Designing a minibinder against an AraC-type protein from Odoribacteraceae

The target was an AraC-type arabinose-binding/dimerisation domain-containing protein from Odoribacteraceae, possibly one domain of it: MREYGENSTMNQNDNVSLNFTMNKHDMGEKVKRETFAYNLTLILLKGEARIEIPGTGSHDLHREELTFIPAETTYQLNITRDCLILEIRFKEISNLFCRLFFKHLTTLCKNVTYRFMPLPSCSAMKDYIEKVTTFMNARDASILTPDYELFVILGVYYPRSTIANFLYPYLLTIKP

The starting minibinder was: DDDDDDDDEDEEEFRQLMTAIHRILTKGYSGISPERAERLRKLLSKPGAMSKKEFVEAFLDILQ

Modelled complex:
């Protein structure tokens, strides 16, 4: 039963762009993550935690803020209150909308000085997060694939330069 | 054969995009201007007049 909160479609293992995992951590835990092959968005749903990223520094995670961590990054979480963390993972997103959206964003990257900056959630993003968590808590007989909605929300409600900065490490890996 | 697989996946991806845009308009979240919302409504009213790529490019133009 440990895996039914992750991507659990029995018939659609191929071509899934986003994978969702939800993790609980107890107060006092230090969670070390070695390098990993996927890009990661962390979202604190409950509790309190700090993230430490070598070379970047230490940052408090705030509830429902999106924190982007590119592939091949080592980080540590220091859990200061029992917490629940949603992870949204992807390696490469190749659907038509995202390819064109990311292509537009990469033209902005030359004008962006990258900074590690979590994004606060707008109302649409909060509803998206709740839908994802509801999907993950449901029985594994149904699958909701909100791939487009995440990036549509980013495109509609967040400034382009903000999203270009947020995804900057991933955007640099994409061919023009 | 290979056309069938690509066509089916492309249609599902396009349907998911249209659904996401429609949901944004229906929910009425704050932070979208009335002008942008109206442009999105007009875009959704004529999907058959454009290729999928043209639709996505029009959508991205509205997002600027």
């Amino acid at each position: 039963m440990r895996e039914y909160g992750e991507n659990s479609t029995m018939n659609q293992n191929d071509n899934v762009s986003l994978n969702f995992t939800m993790n609980k951590h107890d107060m006092g835990e230090k969670v070390k993550r070695e390098t990993f092959a996927y890009n990661l968005t962390l979202i604190l749903l409950k509790g309190e935690a700090r993230i430490e990223i070598p070379g970047t520094g230490s940052h408090d995670l705030h509830r429902e803020e999106l924190t982007f961590i590119p592939a091949e990054t080592t980080y540590q979480l220091n859990i200061t209150r029992d917490c629940l963390i949603l992870e949204i993972r992807f390696k490469e997103i190749s659907n038509l909308f995202c390819r064109l959206f990311f292509k537009h964003l990469t033209t902005l990257c030359k004008n962006v000085t990258y900074r590690f900056m979590p994004l606060p959630s707008c109302s649409a993003m909060k509803d998206y997060i709740e839908k994802v968590t509801t999907f993950m808590n449901a029985r594994d007989a149904s699958i909701l694939t909100p791939d487009y909605e995440l990036f549509v929300i980013l495109g509609v409600y967040y400034p382009r330069s903000t999203i270009a900065n947020f995804l900057y490490p991933y955007l640099l890996t994409i061919k023009p | 054969d290979d056309d069938d697989d690509d066509d089916d996946e492309d249609e599902e991806e396009f349907r998911q995009l249209m659904t996401a845009i429609h949901r944004i308009l229906t929910k009425g979240y704050s932070g979208i201007s009335p002008e942008r919302a109206e442009r999105l409504r007009k875009l959704l009213s004529k999907p058959g007049a454009m290729s999928k790529k043209e639709f996505v490019e029009a959508f991205l133009d509205i997002l600027q």

Every structure, and every verdict on whether binding rose, fell or held, was computed rather than measured.

Variant 1. We began with G28H in the starting binder, our first template, or best design so far. G28, in helix 1, had no steady hold on the target. With this mutation, predicted affinity decreased. The histidine did hydrogen-bond to the target's S123, D127 and Y157 and rest against A124, but the binder's Y29 left S123, and its E13 lost part of its hold on the target's Y148. Those losses may have outweighed the gains.

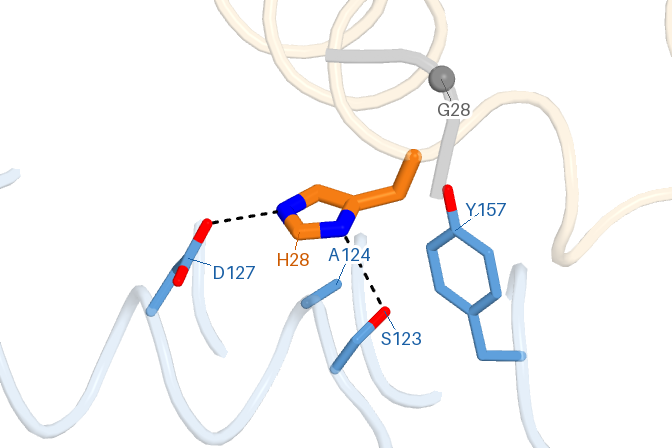
G28H beside target S123, A124, D127 and Y157, with the old side chain gray, the new one orange and target residues blue. In every panel, a dashed line is a polar contact in that particular model; the discussion ignores those that don't recur across predictions.

Variant 2. Next came E9Q+E13Q+A20G+I32V. In helix 1, E9 had no steady partner, E13 touched the target's N95 and Y148, and A20 touched its V152. The loop residue I32 lay against target V156 and Y157. The model said this set likely diminished binding greatly, and it offered no reliable pose. Glycine tends to loosen helices and valine shortens a hydrophobic contact, but we could not single out a cause.

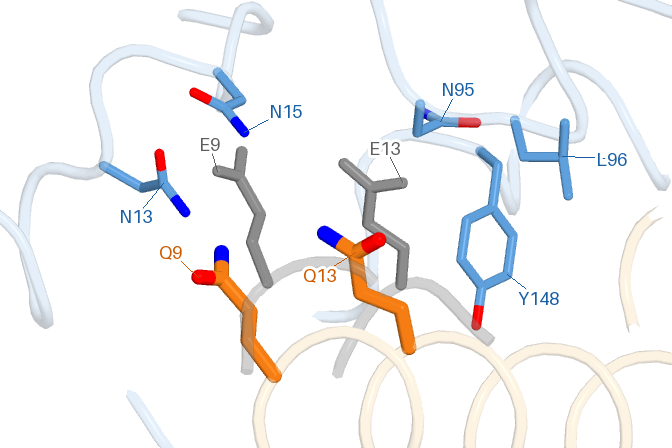
E13Q and E9Q, with target N13, N15, N95, L96 and Y148.

Variant 3. E13I changed only that glutamate, which hydrogen-bonded to the target's Y148 and touched its N95. The mutation was predicted to be about neutral for binding, and the template stayed. Isoleucine kept the N95 contact and gave up Y148, suggesting that those hydrogen bonds contributed little.

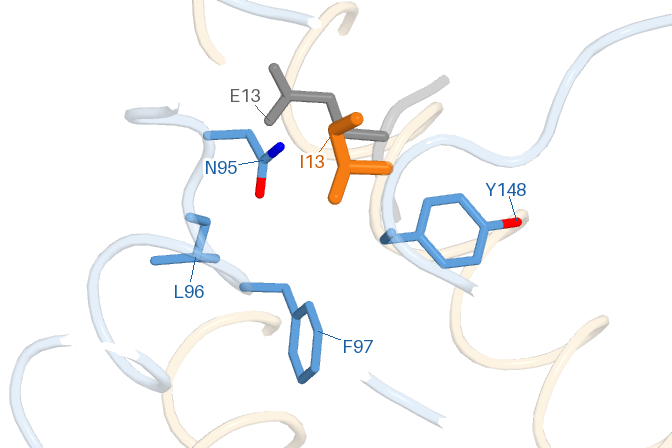
E13I, with target N95, L96, F97 and Y148.

Variant 4. R36G removed a helix 2 arginine that hydrogen-bonded to the backbone of the target's V156. Without it, affinity was expected to fall. Glycine made no lasting contact, and the binder's Y29 lost its bond to target D127, though I24 and K53 picked up contacts. The arginine probably tethered this edge of the interface, and glycine may also have weakened the helix.

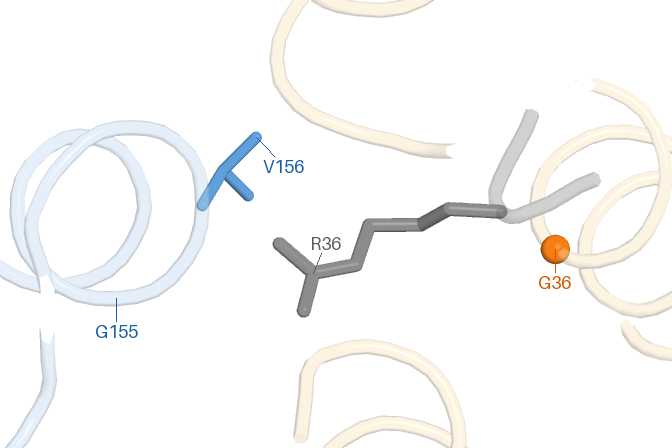
R36G, with target G155 and V156.

Variant 5. In Q16I+A20D+R36Y+L60V, the original Q16, A20 and R36 touched the target's Y148, V152 and V156, respectively. L60, in helix 3, nestled among target F97, L100, F101 and H104 and made a backbone hydrogen bond with R160. According to the model, the combination likely weakened binding severely, and no trustworthy pose emerged. Placing aspartate against a hydrophobic surface and shortening the leucine were both plausible causes.

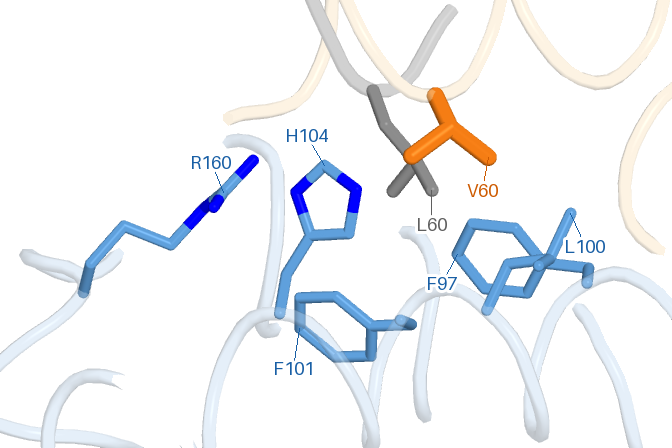
L60V overlaid on the template's pose, with target F97, L100, F101, H104 and R160.

Variant 6. R23N+I24Q changed neighbors in helix 1. R23 formed a salt bridge with the target's E149 but sat near its like-charged K131, while I24 rested on target V156 and Y157. The pair was predicted to be highly detrimental, and the binder could not be placed with confidence. A polar amide probably suited the greasy site at position 24 poorly, although the salt bridge was removed at the same time.

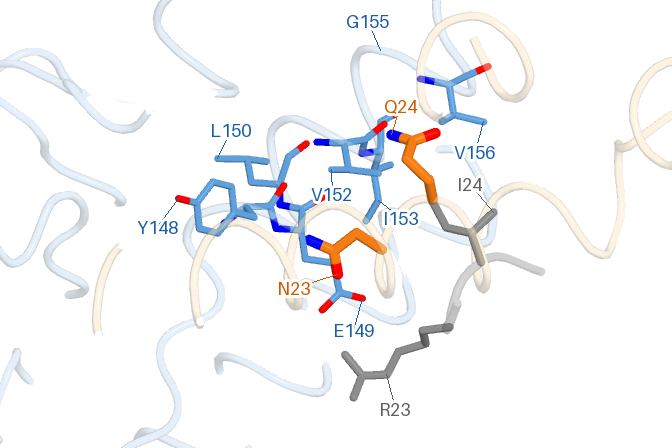
I24Q and R23N overlaid on the template's pose, with target Y148, E149, L150, V152, I153, G155 and V156.

Variant 7. I32Y+Q64T altered the loop isoleucine lying on target V156 and Y157, and the final residue, which only grazed target H104 and R160. Predicted affinity dropped sharply. Y32 hydrogen-bonded to the V156 backbone but left Y157, the pose shifted, and the binder's Y29 lost target S123, A124 and D127. T64 still only brushed R160. The bulkier tyrosine may have displaced the binder, though it was not tested alone.

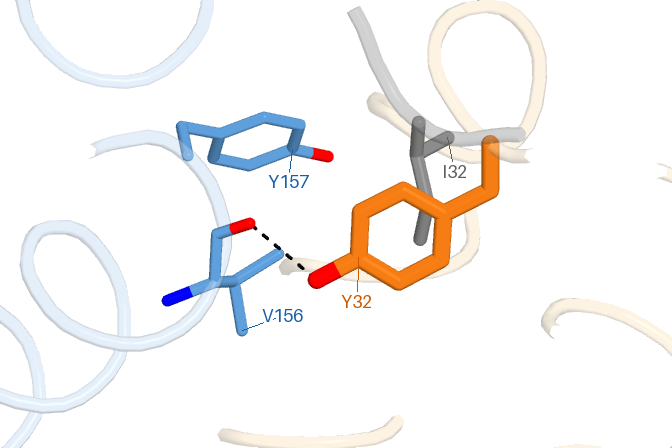
I32Y, with target V156 and Y157.

Variant 8. I24Q+I32M+L60Y+L63R replaced hydrophobic residues across the interface. I24 and I32 covered the target's V156 and Y157, L60 its F97, L100, F101 and H104, and L63 its G155 and V156. The model said binding was likely much diminished. The binder adopted a different pose, with none of the new residues steadily touching the target. Adding polarity and charge to this face probably removed much of what had held it in place.

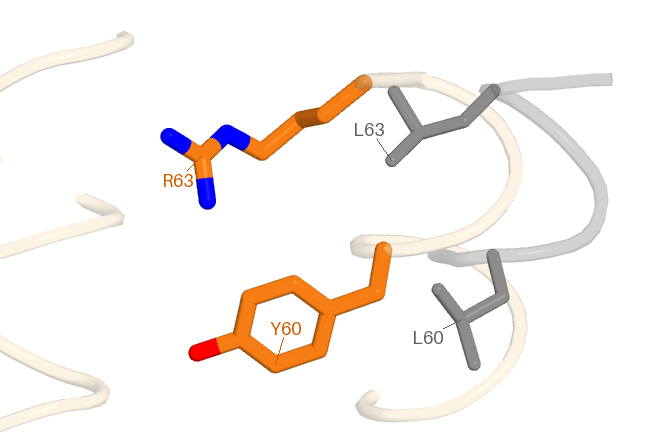
L60Y and L63R, with template and variant superimposed and no target residue near enough to draw.

Variant 9. L17W enlarged a helix 1 leucine that sat against the target's F97 and Y148. Applied to this binder, it was predicted to be very harmful to binding, and there was no dependable pose. Since this was a lone mutation, we could infer that the space beside those aromatic rings accommodated leucine but probably not a broad, rigid indole.

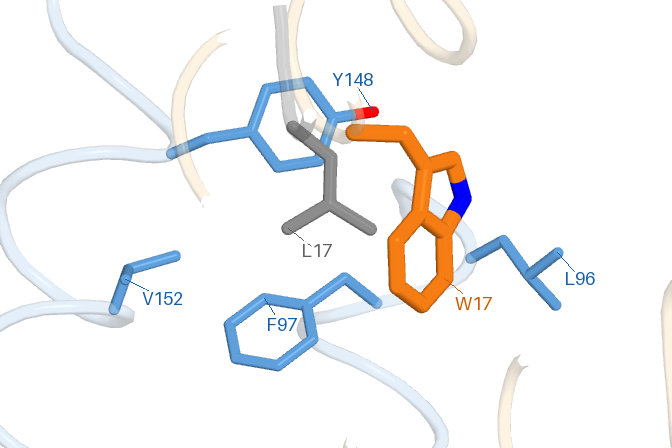
L17W overlaid on the template's pose, with target L96, F97, Y148 and V152.

Variant 10. We then had D3E+A20V+R23Y+I24L. D3 had no steady target contact, A20 touched target V152, R23 lay near target E149 and K131, and I24 rested on target V156 and Y157. With these mutations, affinity was expected to increase, and this became the template. V20 reached E149 as well as V152, Y23 hydrogen-bonded to D127, and L24 settled against I153 and Y157, while E3 stayed unengaged. Fuller hydrophobic packing and relief of the repulsion from K131 could both have helped, but their shares were not separable.

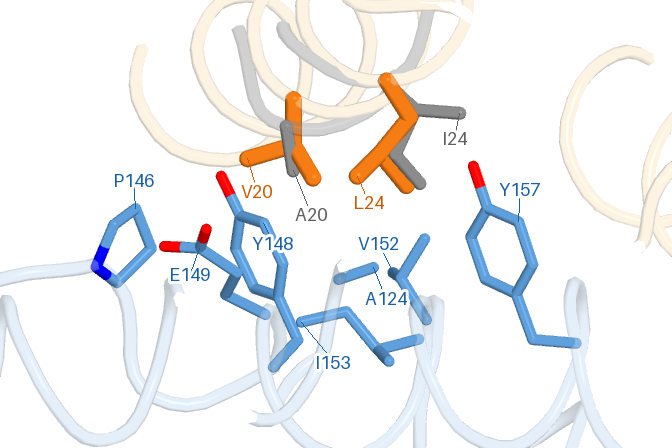
I24L and A20V, with target A124, P146, Y148, E149, V152, I153 and Y157.

Variant 11. E13R+L24A reversed the charge of E13, which touched target N95 and Y148, and trimmed the leucine on target I153 and Y157. By the model's account, this likely reduced binding a great deal. R13 kept only a backbone hydrogen bond with Y148, and A24 kept Y157 but no longer reached I153. The binder's K27 gained a salt bridge with target D127, while Y29 lost its bond there. Lost hydrophobic bulk was a likely cause, though the charge reversal could have contributed.

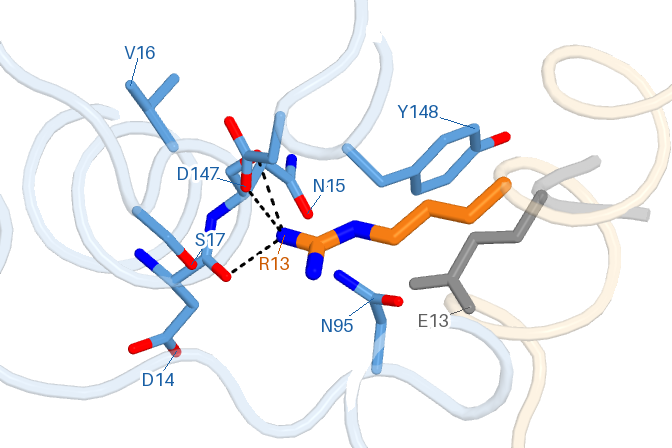
E13R, with target D14, N15, V16, S17, N95, D147 and Y148.

Variant 12. In L17H+Y23H+Y29V+F59V, the original L17 touched the target's F97 and Y148, and Y23 bonded to its D127. Y29 spanned target S123, A124, D127 and Y157, and F59, in helix 3, covered target F97, V152 and V156. The set was predicted to be strongly detrimental, with no credible pose. Each replacement was smaller or more polar, so packing probably suffered in several places at once.

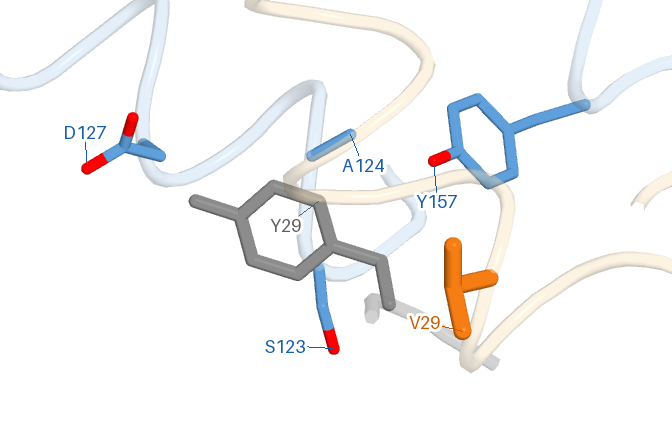
Y29V overlaid on the template's pose, with target S123, A124, D127 and Y157.

Variant 13. F14K changed a helix 1 phenylalanine that had no steady contact with the target. With lysine there, predicted affinity rose, and this became the template. K14 did not engage the target either. The binder's K52 and K53 now leaned on target L96, while its E13, L17 and K53 let go of target N95, F97 and L100, respectively. The contacts did not explain the gain, though lysine may have suited this very acidic stretch of the binder.

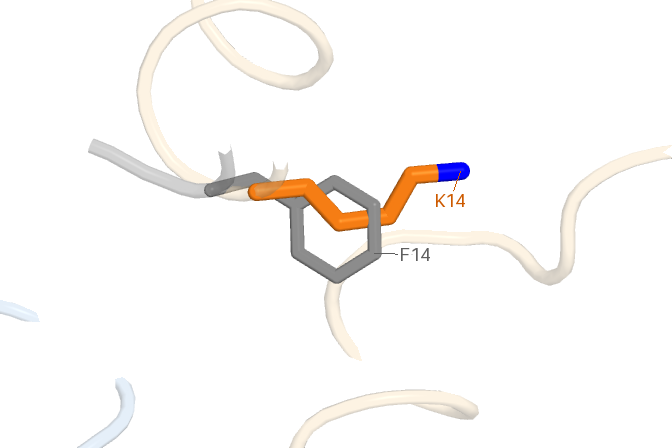
F14K, with no target residue near enough to draw.

Variant 14. Q16M+L60Y replaced Q16, now resting on the target's P146, and L60, set among its F97, L100 and F101. The model said the pair likely cut binding drastically, and it found no convincing pose. Tyrosine may have been too large and polar for that hydrophobic hollow, although the methionine could not be excluded as a cause.

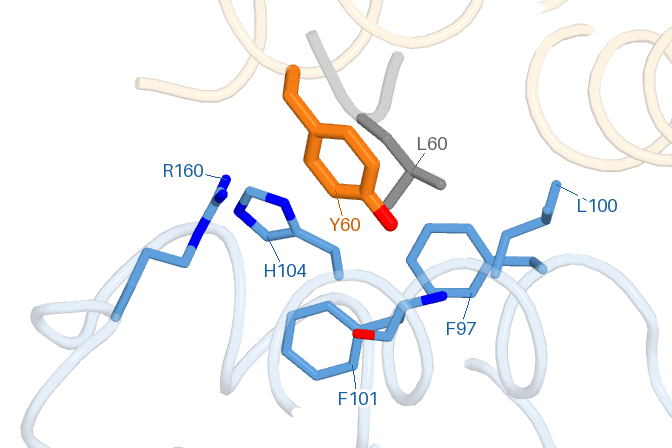
L60Y, with target F97, L100, F101, H104 and R160.

Variant 15. Q16M+I32W combined the same mutation beside target P146 with a change to the isoleucine on target V156 and Y157. It was predicted to be detrimental to binding. Both new residues kept the old partners, so the contacts gave no clear reason, though tryptophan may have fitted less snugly. Because a pose survived with methionine here, L60Y became the likelier cause of the previous, larger drop.

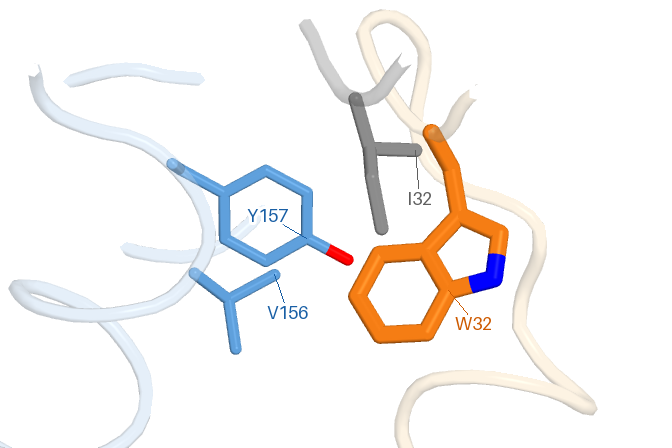
I32W, with target V156 and Y157.

Variant 16. Q16V+Q64W changed the glutamine on target P146 and the terminal glutamine, which lay against target R160 and made a backbone hydrogen bond with it. Affinity was expected to stay about level, so the template remained. V16 moved to target Y148, and W64 kept R160 while spreading over F101, H104 and L105. The binder's V56 lost target L96. Extra contact at a probably flexible chain end may have been worth little, or the two mutations may have offset each other.

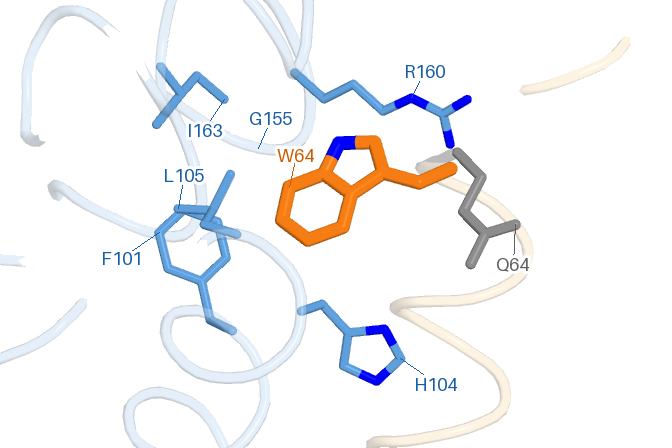
Q64W, with target F101, H104, L105, G155, R160 and I163.

Variant 17. G28H+G31E replaced glycines near the end of helix 1. G28 had no steady partner, and G31 only skimmed target V156 and Y157. The model said the pair likely enhanced binding, and it became the template. H28 engaged target S123, A124, D127 and Y157, just as in variant 1, while E31 hydrogen-bonded to S123 and lay against Y157. The binder's Y29 gave up S123, A124 and D127, so the new pair apparently took over this polar patch. G28H alone had lowered predicted binding, but the template had changed since, so E31 could not take sole credit.

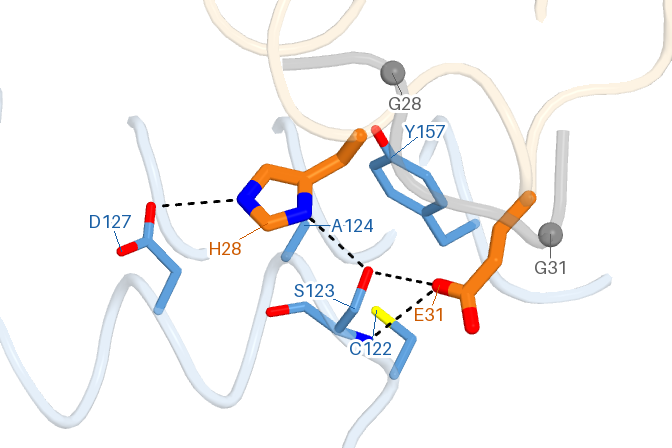
G28H and G31E, with target C122, S123, A124, D127 and Y157.

Variant 18. K52R exchanged one positive side chain for another in helix 3, where the lysine leaned on the target's L96. It was predicted to be severely detrimental to binding. R52 sat near the target's like-charged R99, and the pose shifted. The binder's E13 and Q16 found new partners around target L96 and R99, but its L17 and V20 lost target Y148 and P146. Repulsion involving the longer arginine may have helped push the binder out of register.

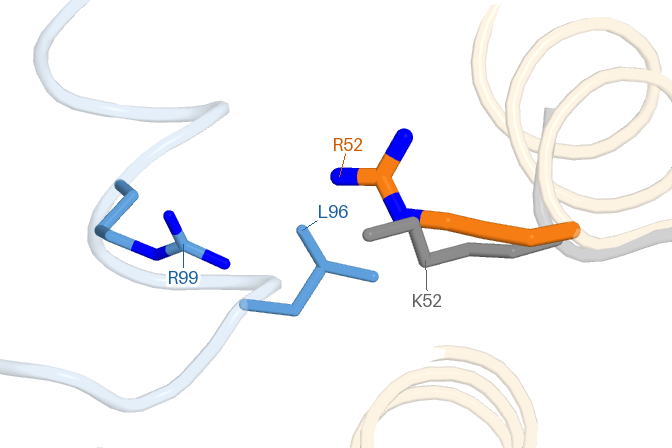
K52R, with template and variant superimposed, beside target L96 and R99.

The best design overall was variant 17, which carried D3E+F14K+A20V+R23Y+I24L+G28H+G31E. It had a confidently modelled interface and was predicted to bind far better than the start: DDEDDDDDEDEEEKRQLMTVIHYLLTKHYSEISPERAERLRKLLSKPGAMSKKEFVEAFLDILQ

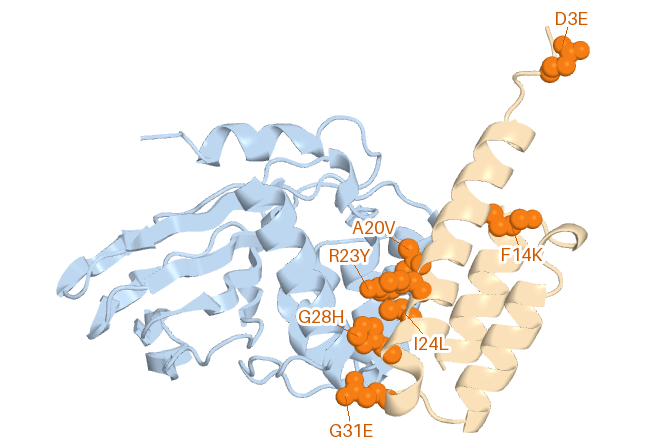
The final complex, with the target pale blue, the binder pale orange and side chains that differ from the start as orange spheres.

So what did this target want? The predictions favored a closely fitted hydrophobic face. On helix 1, that meant L17 against the target's Y148, V20 against its P146, E149 and V152, and L24 against its I153 and Y157. The binder's loop residue I32 covered target V156 and Y157, while V56, F59, L60 and L63 on helix 3 gathered around target F97 and reached toward L100, F101 and V156.

At the rim, the predictions favored hydrogen-bonding side chains: the binder's Y23 and H28 at target D127, H28 together with E31 at target S123, and R36 at the backbone of target V156. They also preferred lysine to phenylalanine at binder position 14 and to arginine at 52.

They argued against tryptophan at 17 and glycine at 36. On the weaker evidence of combined mutations, they also disfavored aromatic rings at 32 and 60, glycine or aspartate at 20, and small or polar residues at 24. Added contacts alone did not reliably raise predicted affinity, and fit appeared to matter more than size.